The target, a phage ABA sandwich domain-containing protein from Desulfosporosinus: MKQRISTDQIQQLTAQQRDKLKEWWMPSFGDLFVFEDYCDENLFDTEDEININFFNAKIKPFSLPLLSVGQCLSLLAPYNPKLSFESNGLWHLEIQVKNDQKIYMEKDPIDVLFQAVKLVIS

The starting binder, a 116-residue nanobody: QVQLVESGGGLVQPRGSLRLSCAASGFTVSSYFVSWYRQAPGKEREMVSTIYVRLGITNYSDSVKGRFTISRDNAKNTVYLHMNSLKPEDTAVYYCNAHRVVRLPWGQGTQVTVSS

The two are predicted to dock like this:
Amino acid sequence: MKQRISTDQIQQLTAQQRDKLKEWWMPSFGDLFVFEDYCDENLFDTEDEININFFNAKIKPFSLPLLSVGQCLSLLAPYNPKLSFESNGLWHLEIQVKNDQKIYMEKDPIDVLFQAVKLVIS
Amino acid sequence: QVQLVESGGGLVQPRGSLRLSCAASGFTVSSYFVSWYRQAPGKEREMVSTIYVRLGITNYSDSVKGRFTISRDNAKNTVYLHMNSLKPEDTAVYYCNAHRVVRLPWGQGTQVTVSS
Repeated sequence: MKQRISTDQIQQLTAQQRDKLKEWWMPSFGDLFVFEDYCDENLFDTEDEININFFNAKIKPFSLPLLSVGQCLSLLAPYNPKLSFESNGLWHLEIQVKNDQKIYMEKDPIDVLFQAVKLVIS
Repeated sequence: QVQLVESGGGLVQPRGSLRLSCAASGFTVSSYFVSWYRQAPGKEREMVSTIYVRLGITNYSDSVKGRFTISRDNAKNTVYLHMNSLKPEDTAVYYCNAHRVVRLPWGQGTQVTVSS
């Protein structure tokens, strides 16, 4: 089961979507990220203030988070997400964007969350 | 076999210089963060310097900033620590370590002794 968005999914994002994702991302211990142009996956594994400051200043500008399910939901929170597993065997996600309801259906919960994330960071 | 081997330690006089080497074998070091750490007797291992090898992005602890330089040679799959203006306080076993998602095992380190 896929627990985070993939490097392939990251590669689908436009430059504007990537900038919004970087702006939202507040790196914390245990986050996975990728170096944008190289797809080098890495773990953010420090709680040391000096290393956190170094990361935010010099590494984060070249990086994108491989969002977890929880991070996707946190990013989507302003859009009133409703996530359910339905009898058809699919995950359903409903969000509200500018008074419009958007509905996504996928076999994997991270994939349905990614579709909604991709819309709201457009 | 994936490993990092430290070398280049030794005995040096105060204000002297030394170059440590961190040679990688069994993998290409370019996609890794490589860090130098040091541990003096009775003290915790502390970070000295780090480099993201692909882009050459570096960081230094305050205690070595301005005196030490971390660098890379991609053709040799090796990271270096150039130590200048050495002080007795720099006496320690120096280790290099690399990580991406998972940290590689620690090596045996290389001893640096700065005579008082």

The site combined a hydrophobic patch, including target F35, F54, I59 and F62, with an acid-rich stretch from target D37 to E49. At the start, the binder's CDR2 and its CDR1 residue F33 covered the patch, while CDR3 lay along target E41 to L43. Numbering is sequential along each chain and follows no antibody scheme. Structures and binding effects alike were computed, not measured.

## Mutant 1: R100H

Predicted binding under R100H was severely impaired. In CDR3, R100 had rested against target N42 and hydrogen-bonded to the backbone of target E41 and L43. Histidine probably lacked arginine's reach and dependable positive charge. The mutant could not be placed reliably, and the starting design was kept.

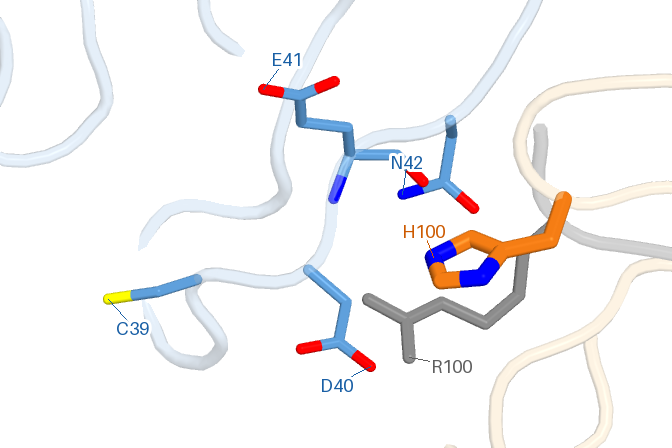
R100H near target D40, E41 and N42, with the old side chain gray, the new one orange and target residues blue. Throughout, dashed lines are the polar contacts of just the one model drawn; the text goes by what most predictions agree on, which may be fewer bonds.

## Mutant 2: R54S/H99R

In this model, R54S/H99R left the binder better at binding the target. In CDR2, S54 traded a salt bridge with target D40 for a hydrogen bond to target D37. In CDR3, H99 had only grazed the target, whereas R99 hydrogen-bonded to the backbone of target L43. Neither mutation was tested alone here, and both were carried forward.

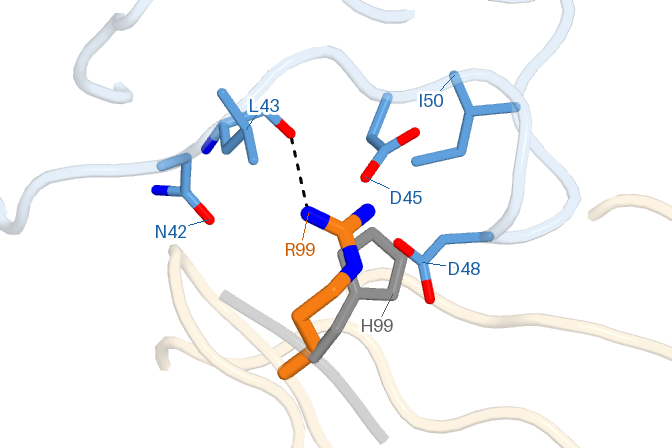
H99R near target L43, D45 and D48.

## Mutant 3: S31G

In predicted binding, S31G was neither a gain nor a loss against the best design so far. In CDR1, S31 had touched target Y38 and hydrogen-bonded to target D40. Glycine gave up both contacts, which suggested that they contributed little. The mutation was not kept.

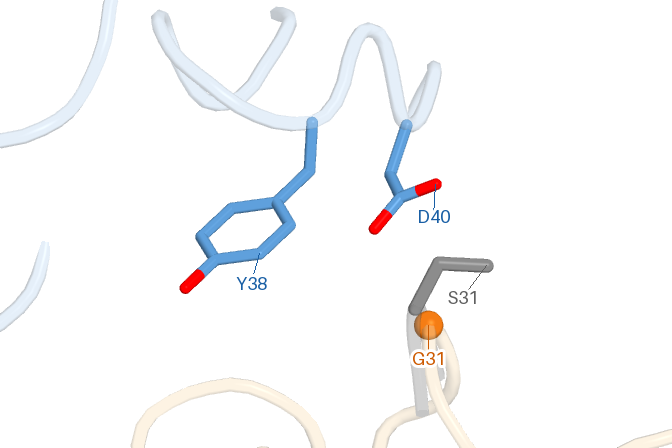
S31G beside target Y38 and D40.

## Mutant 4: R99E

With R99E, modelled binding went down sharply. R99 had donated a hydrogen bond to the backbone of target L43, which a glutamate side chain would not normally do. Nearby target D48 may also have repelled the new charge. No dependable binding mode emerged, and R99 stayed.

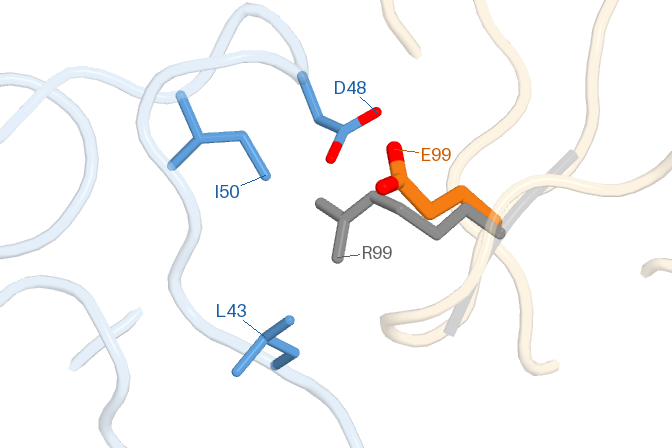
R99E laid onto the earlier pose, near target L43, D48 and I50.

## Mutant 5: Y52F/V101F

The computed interaction between the target and the Y52F/V101F mutant suffered. In CDR2, F52 still met target F35 but lacked the hydroxyl that had bonded to target D37. In CDR3, F101 lay against target L32, whereas valine had contacted target E41, N42 and L43. Either loss could have outweighed the new polar contacts with target D45 and E47, and the pair was dropped.

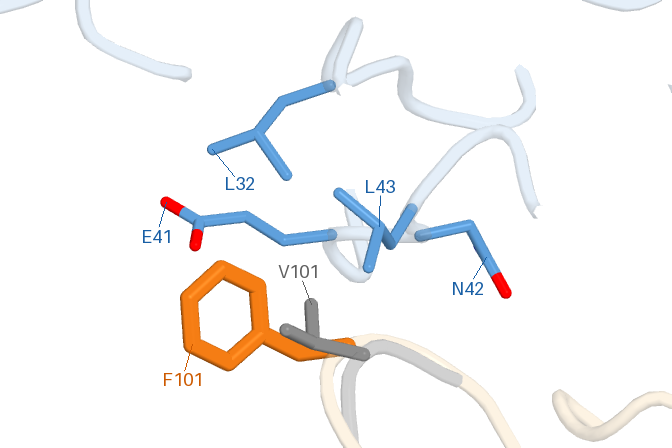
V101F among target L32, E41, N42 and L43.

## Mutant 6: S31D/L55Y

S31D/L55Y showed a large loss in predicted affinity and was discarded. Binder S31 had hydrogen-bonded to target D40, and L55 in CDR2 had leaned on target F62. Repulsion between the aspartates or crowding by the larger tyrosine was plausible, but there was no trustworthy complex in which to check either.

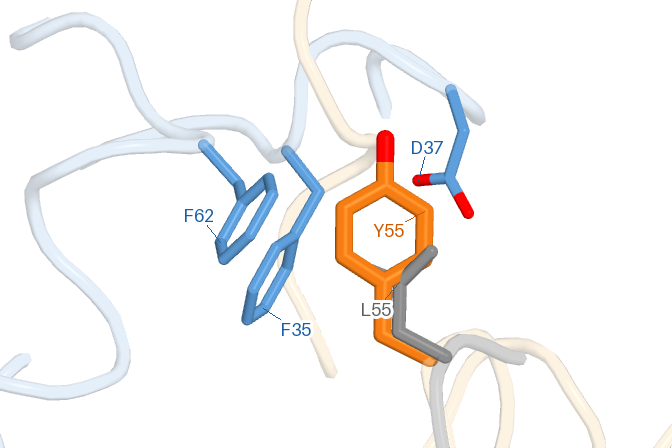
L55Y laid onto the earlier pose, near target F35, D37 and F62.

## Mutant 7: S30V/S31E

Under S30V/S31E, computed binding was greatly impaired. Both CDR1 serines had touched target Y38, and the mutant's placement was uncertain. Since glycine had been tolerated at binder position 31, an acid close to target D40 seemed a likelier cause than the loss of that serine, although V30 could have contributed. Both serines were retained.

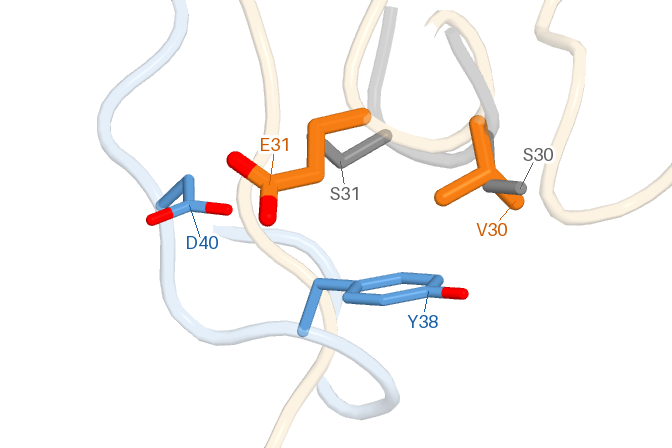
S30V/S31E laid onto the earlier pose, beside target Y38 and D40.

## Mutant 8: F33N

In this model, F33N appeared to leave the binder worse at binding. The CDR1 ring had sat against target F35, I50 and I59, whereas asparagine hydrogen-bonded to target N42. CDR2 gained hydrophobic contacts, but CDR1 lost its hold on target Y38 and D40. The exchange apparently did not pay, and it was not adopted.

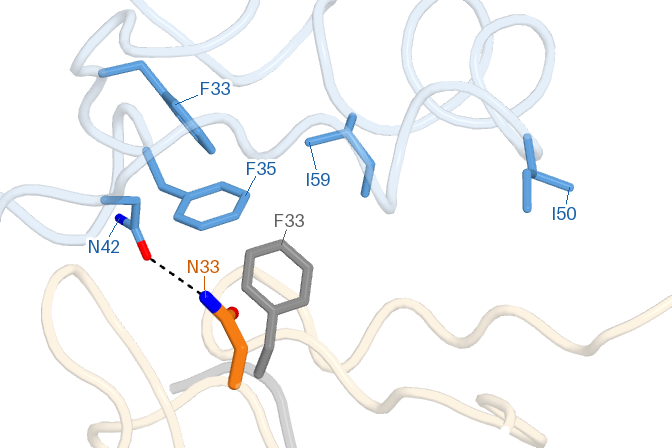
F33N among target F35, N42, I50 and I59.

## Mutant 9: T50R

In predicted binding, T50R was an improvement over the best design so far. In CDR2, T50 had merely touched target E49, while the longer, positive arginine formed salt bridges with target E47 and D48. The binder shifted, bringing its framework Y37 into a hydrogen bond with target E47 and drawing S30 and S31 off target Y38. Charge pairing probably drove the gain, and T50R joined R54S/H99R.

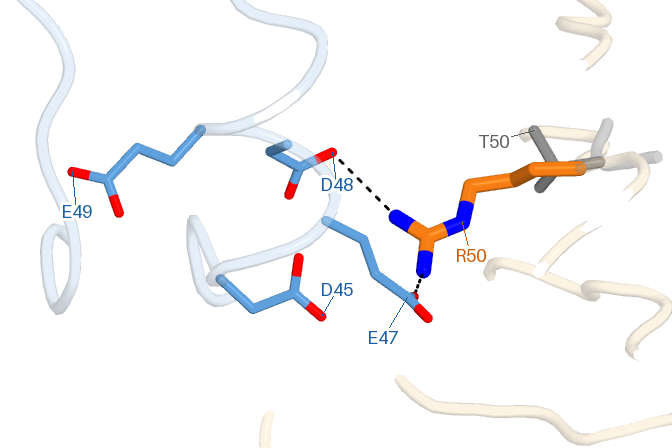
T50R near target D45, E47, D48 and E49.

## Mutant 10: N59K

Expected binding fell steeply with N59K. At the end of CDR2, N59 had rested on target F54, and the lysine mutant found no convincing fit. Despite the target's many acids, a long, charged side chain apparently did not suit this aromatic spot. N59 was kept.

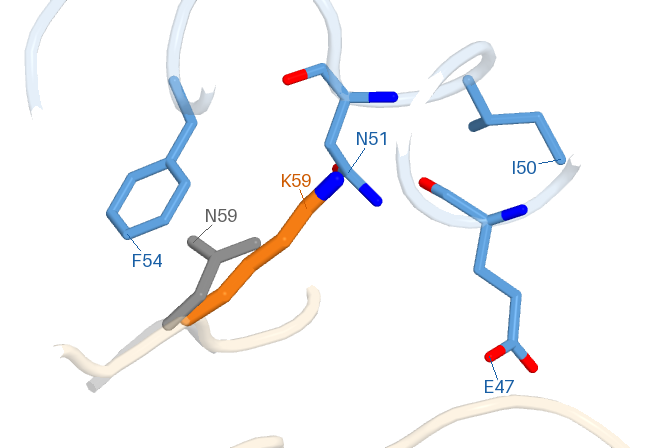
N59K laid onto the earlier pose, near target I50, N51 and F54.

## Mutant 11: T58V/R99F

The modelled interaction suffered badly under T58V/R99F. In CDR2, T58 had only brushed target F54, but R99 by now formed salt bridges with target D45 and D48, which phenylalanine could not replace. That was the likelier cause, though the mutations were not separated and the complex was poorly defined. Neither was kept.

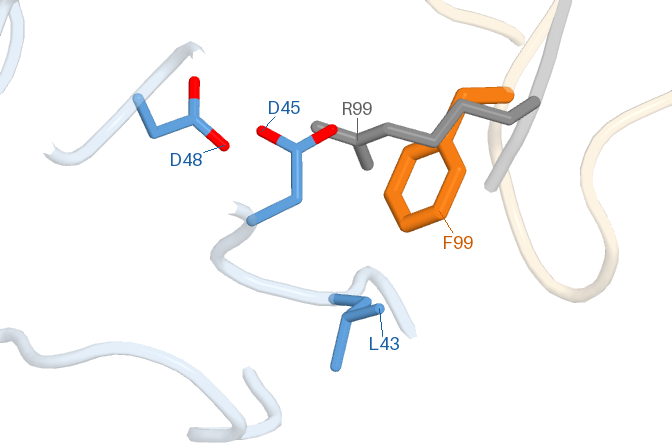
R99F laid onto the earlier pose, near target L43, D45 and D48.

## Mutant 12: S35P/S54Y

S35P/S54Y brought a large loss in computed affinity and was set aside. S35, at the end of CDR1, had made no lasting target contact, while S54 had lain against target Y38. Proline may have disturbed the binder's strand, or tyrosine may have crowded the target loop. The predicted arrangement was too uncertain to tell.

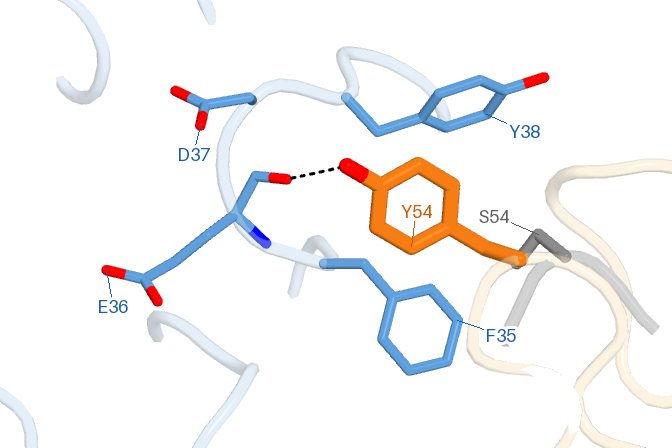
S54Y near target F35, E36, D37 and Y38.

## Mutant 13: R99L/R100S

Predicted binding under R99L/R100S was heavily impaired. R99 had paired with target D45 and D48, and R100 with target D40. Neither leucine nor serine could supply those salt bridges, which probably explained why the mutant had no clear seat on the target. Both arginines remained.

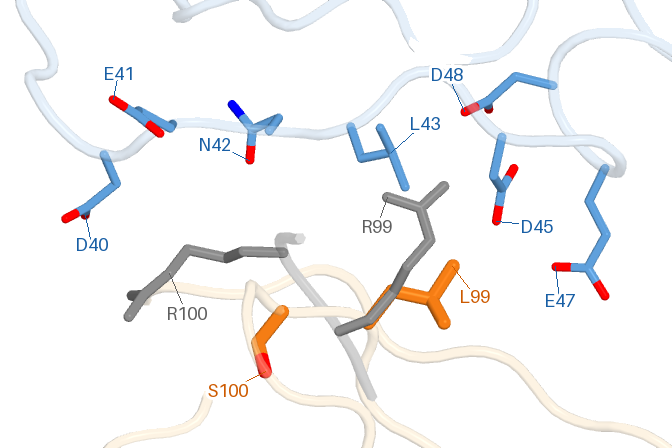
R99L/R100S laid onto the earlier pose, near target D40, L43, D45 and D48.

## Mutant 14: S35H

In this model, S35H left the binder far worse at binding. S35 had no consistent partner on the target and the mutant could not be positioned with confidence, so contacts did not explain the result. There may have been room only for a small side chain. Serine was retained.

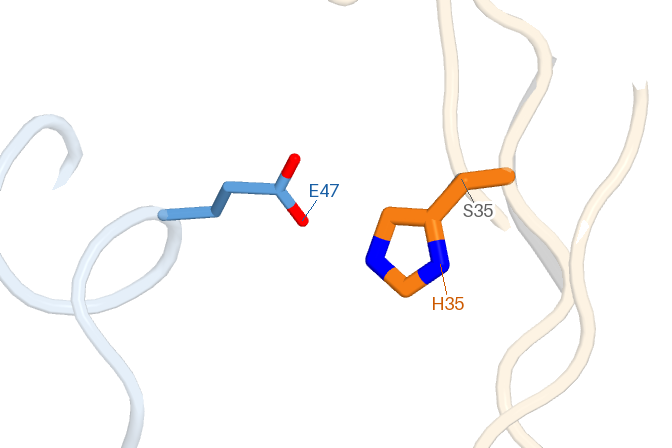
S35H laid onto the earlier pose, near target E47.

## Mutant 15: R99H

In computed binding, R99H was a large step backward from the best design so far. Shorter and mostly neutral, histidine presumably could not maintain the salt bridges to target D45 and D48, and no reliable complex formed in the model. This reversion isolated the value of R99 in the current design, where it stayed.

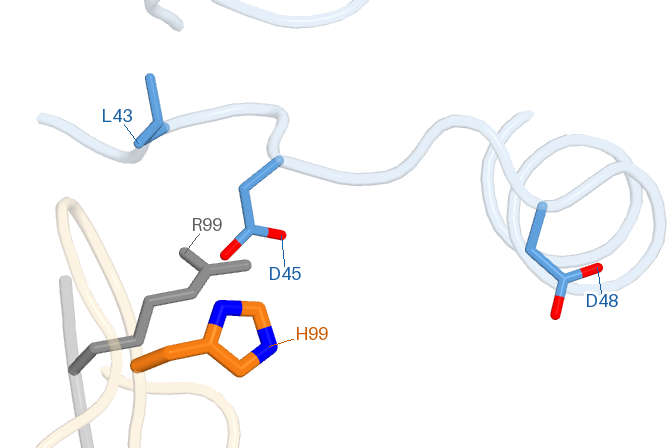
R99H near target L43, D45 and D48.

## Mutant 16: R100P

With R100P, predicted binding dropped drastically. R100 had made a salt bridge to target D40 and a main-chain hydrogen bond with target L43. Proline has neither a charge nor a backbone NH, so it may have broken both. The binding mode became uncertain, and the mutation was rejected.

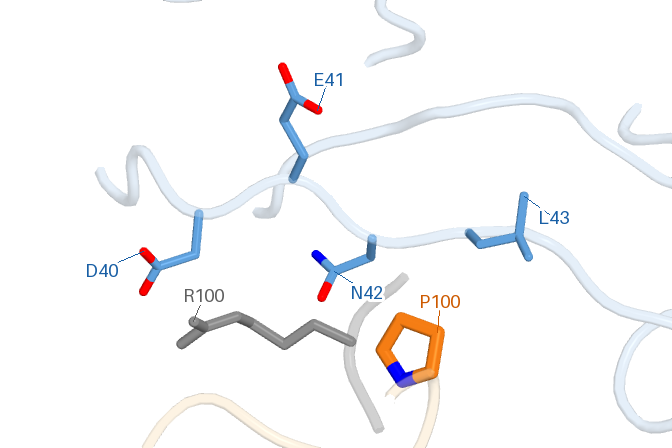
R100P laid onto the earlier pose, along target D40 to L43.

## Mutant 17: F33S

The modelled interaction between the target and the F33S mutant benefited greatly. Binder F33 had contacted target F33, F35 and N42, whereas serine only skimmed target F35. Elsewhere, framework M47 gained contacts with target D48 and I50, and R50 hydrogen-bonded to the backbone of target D48. Binder Y37 and R50 lost their polar links to target E47.

Removing the ring may have let the binder settle more favorably. F33N had also removed it and fared worse, but asparagine is larger than serine and was tried before T50R, so either size or context could account for the difference. F33S was kept.

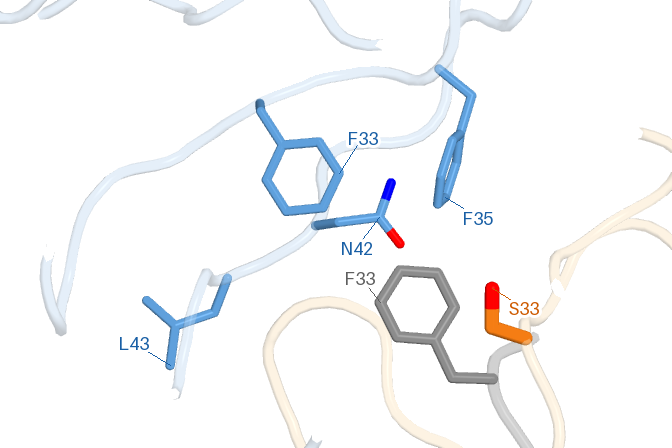
F33S among target F33, F35, N42 and L43.

## The resulting design

The best design overall carried F33S/T50R/R54S/H99R and was predicted to bind far better than the start, with a confidently modelled interface.

Its sequence: QVQLVESGGGLVQPRGSLRLSCAASGFTVSSYSVSWYRQAPGKEREMVSRIYVSLGITNYSDSVKGRFTISRDNAKNTVYLHMNSLKPEDTAVYYCNARRVVRLPWGQGTQVTVSS

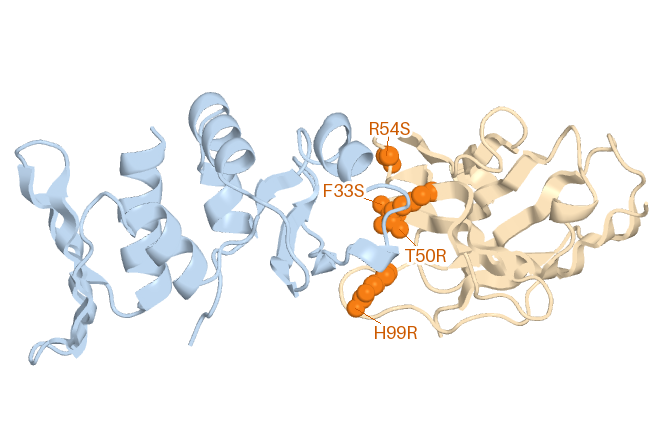
The whole final complex, with the target pale blue, the binder pale orange and the side chains of F33S/T50R/R54S/H99R as orange spheres.

The predictions favored a binder that met the target's acidic stretch with arginines. In the final complex, binder R50 paired with target E49, R99 with target D45 and D48, R100 with target D40, and R103 with target D48. The evidence was strongest at binder positions 99 and 100, where every replacement of arginine fared far worse. R100 also kept its main-chain bond to target L43.

The hydrophobic patch was served by uncharged CDR2 side chains. Binder Y52, V53, L55, I57 and N59 together covered target F35, I50, F54, I59 and F62, while the hydroxyls of Y52 and S54 were suited to their hydrogen bonds with target E49 and Y38. Most of these positions were not tested singly.

The predictions also favored small serines at binder positions 33, with R50 present, and 35. They argued against lysine at 59, proline at 100 and an acid at 99, and, on the weaker evidence of double mutants, against an acid at 31.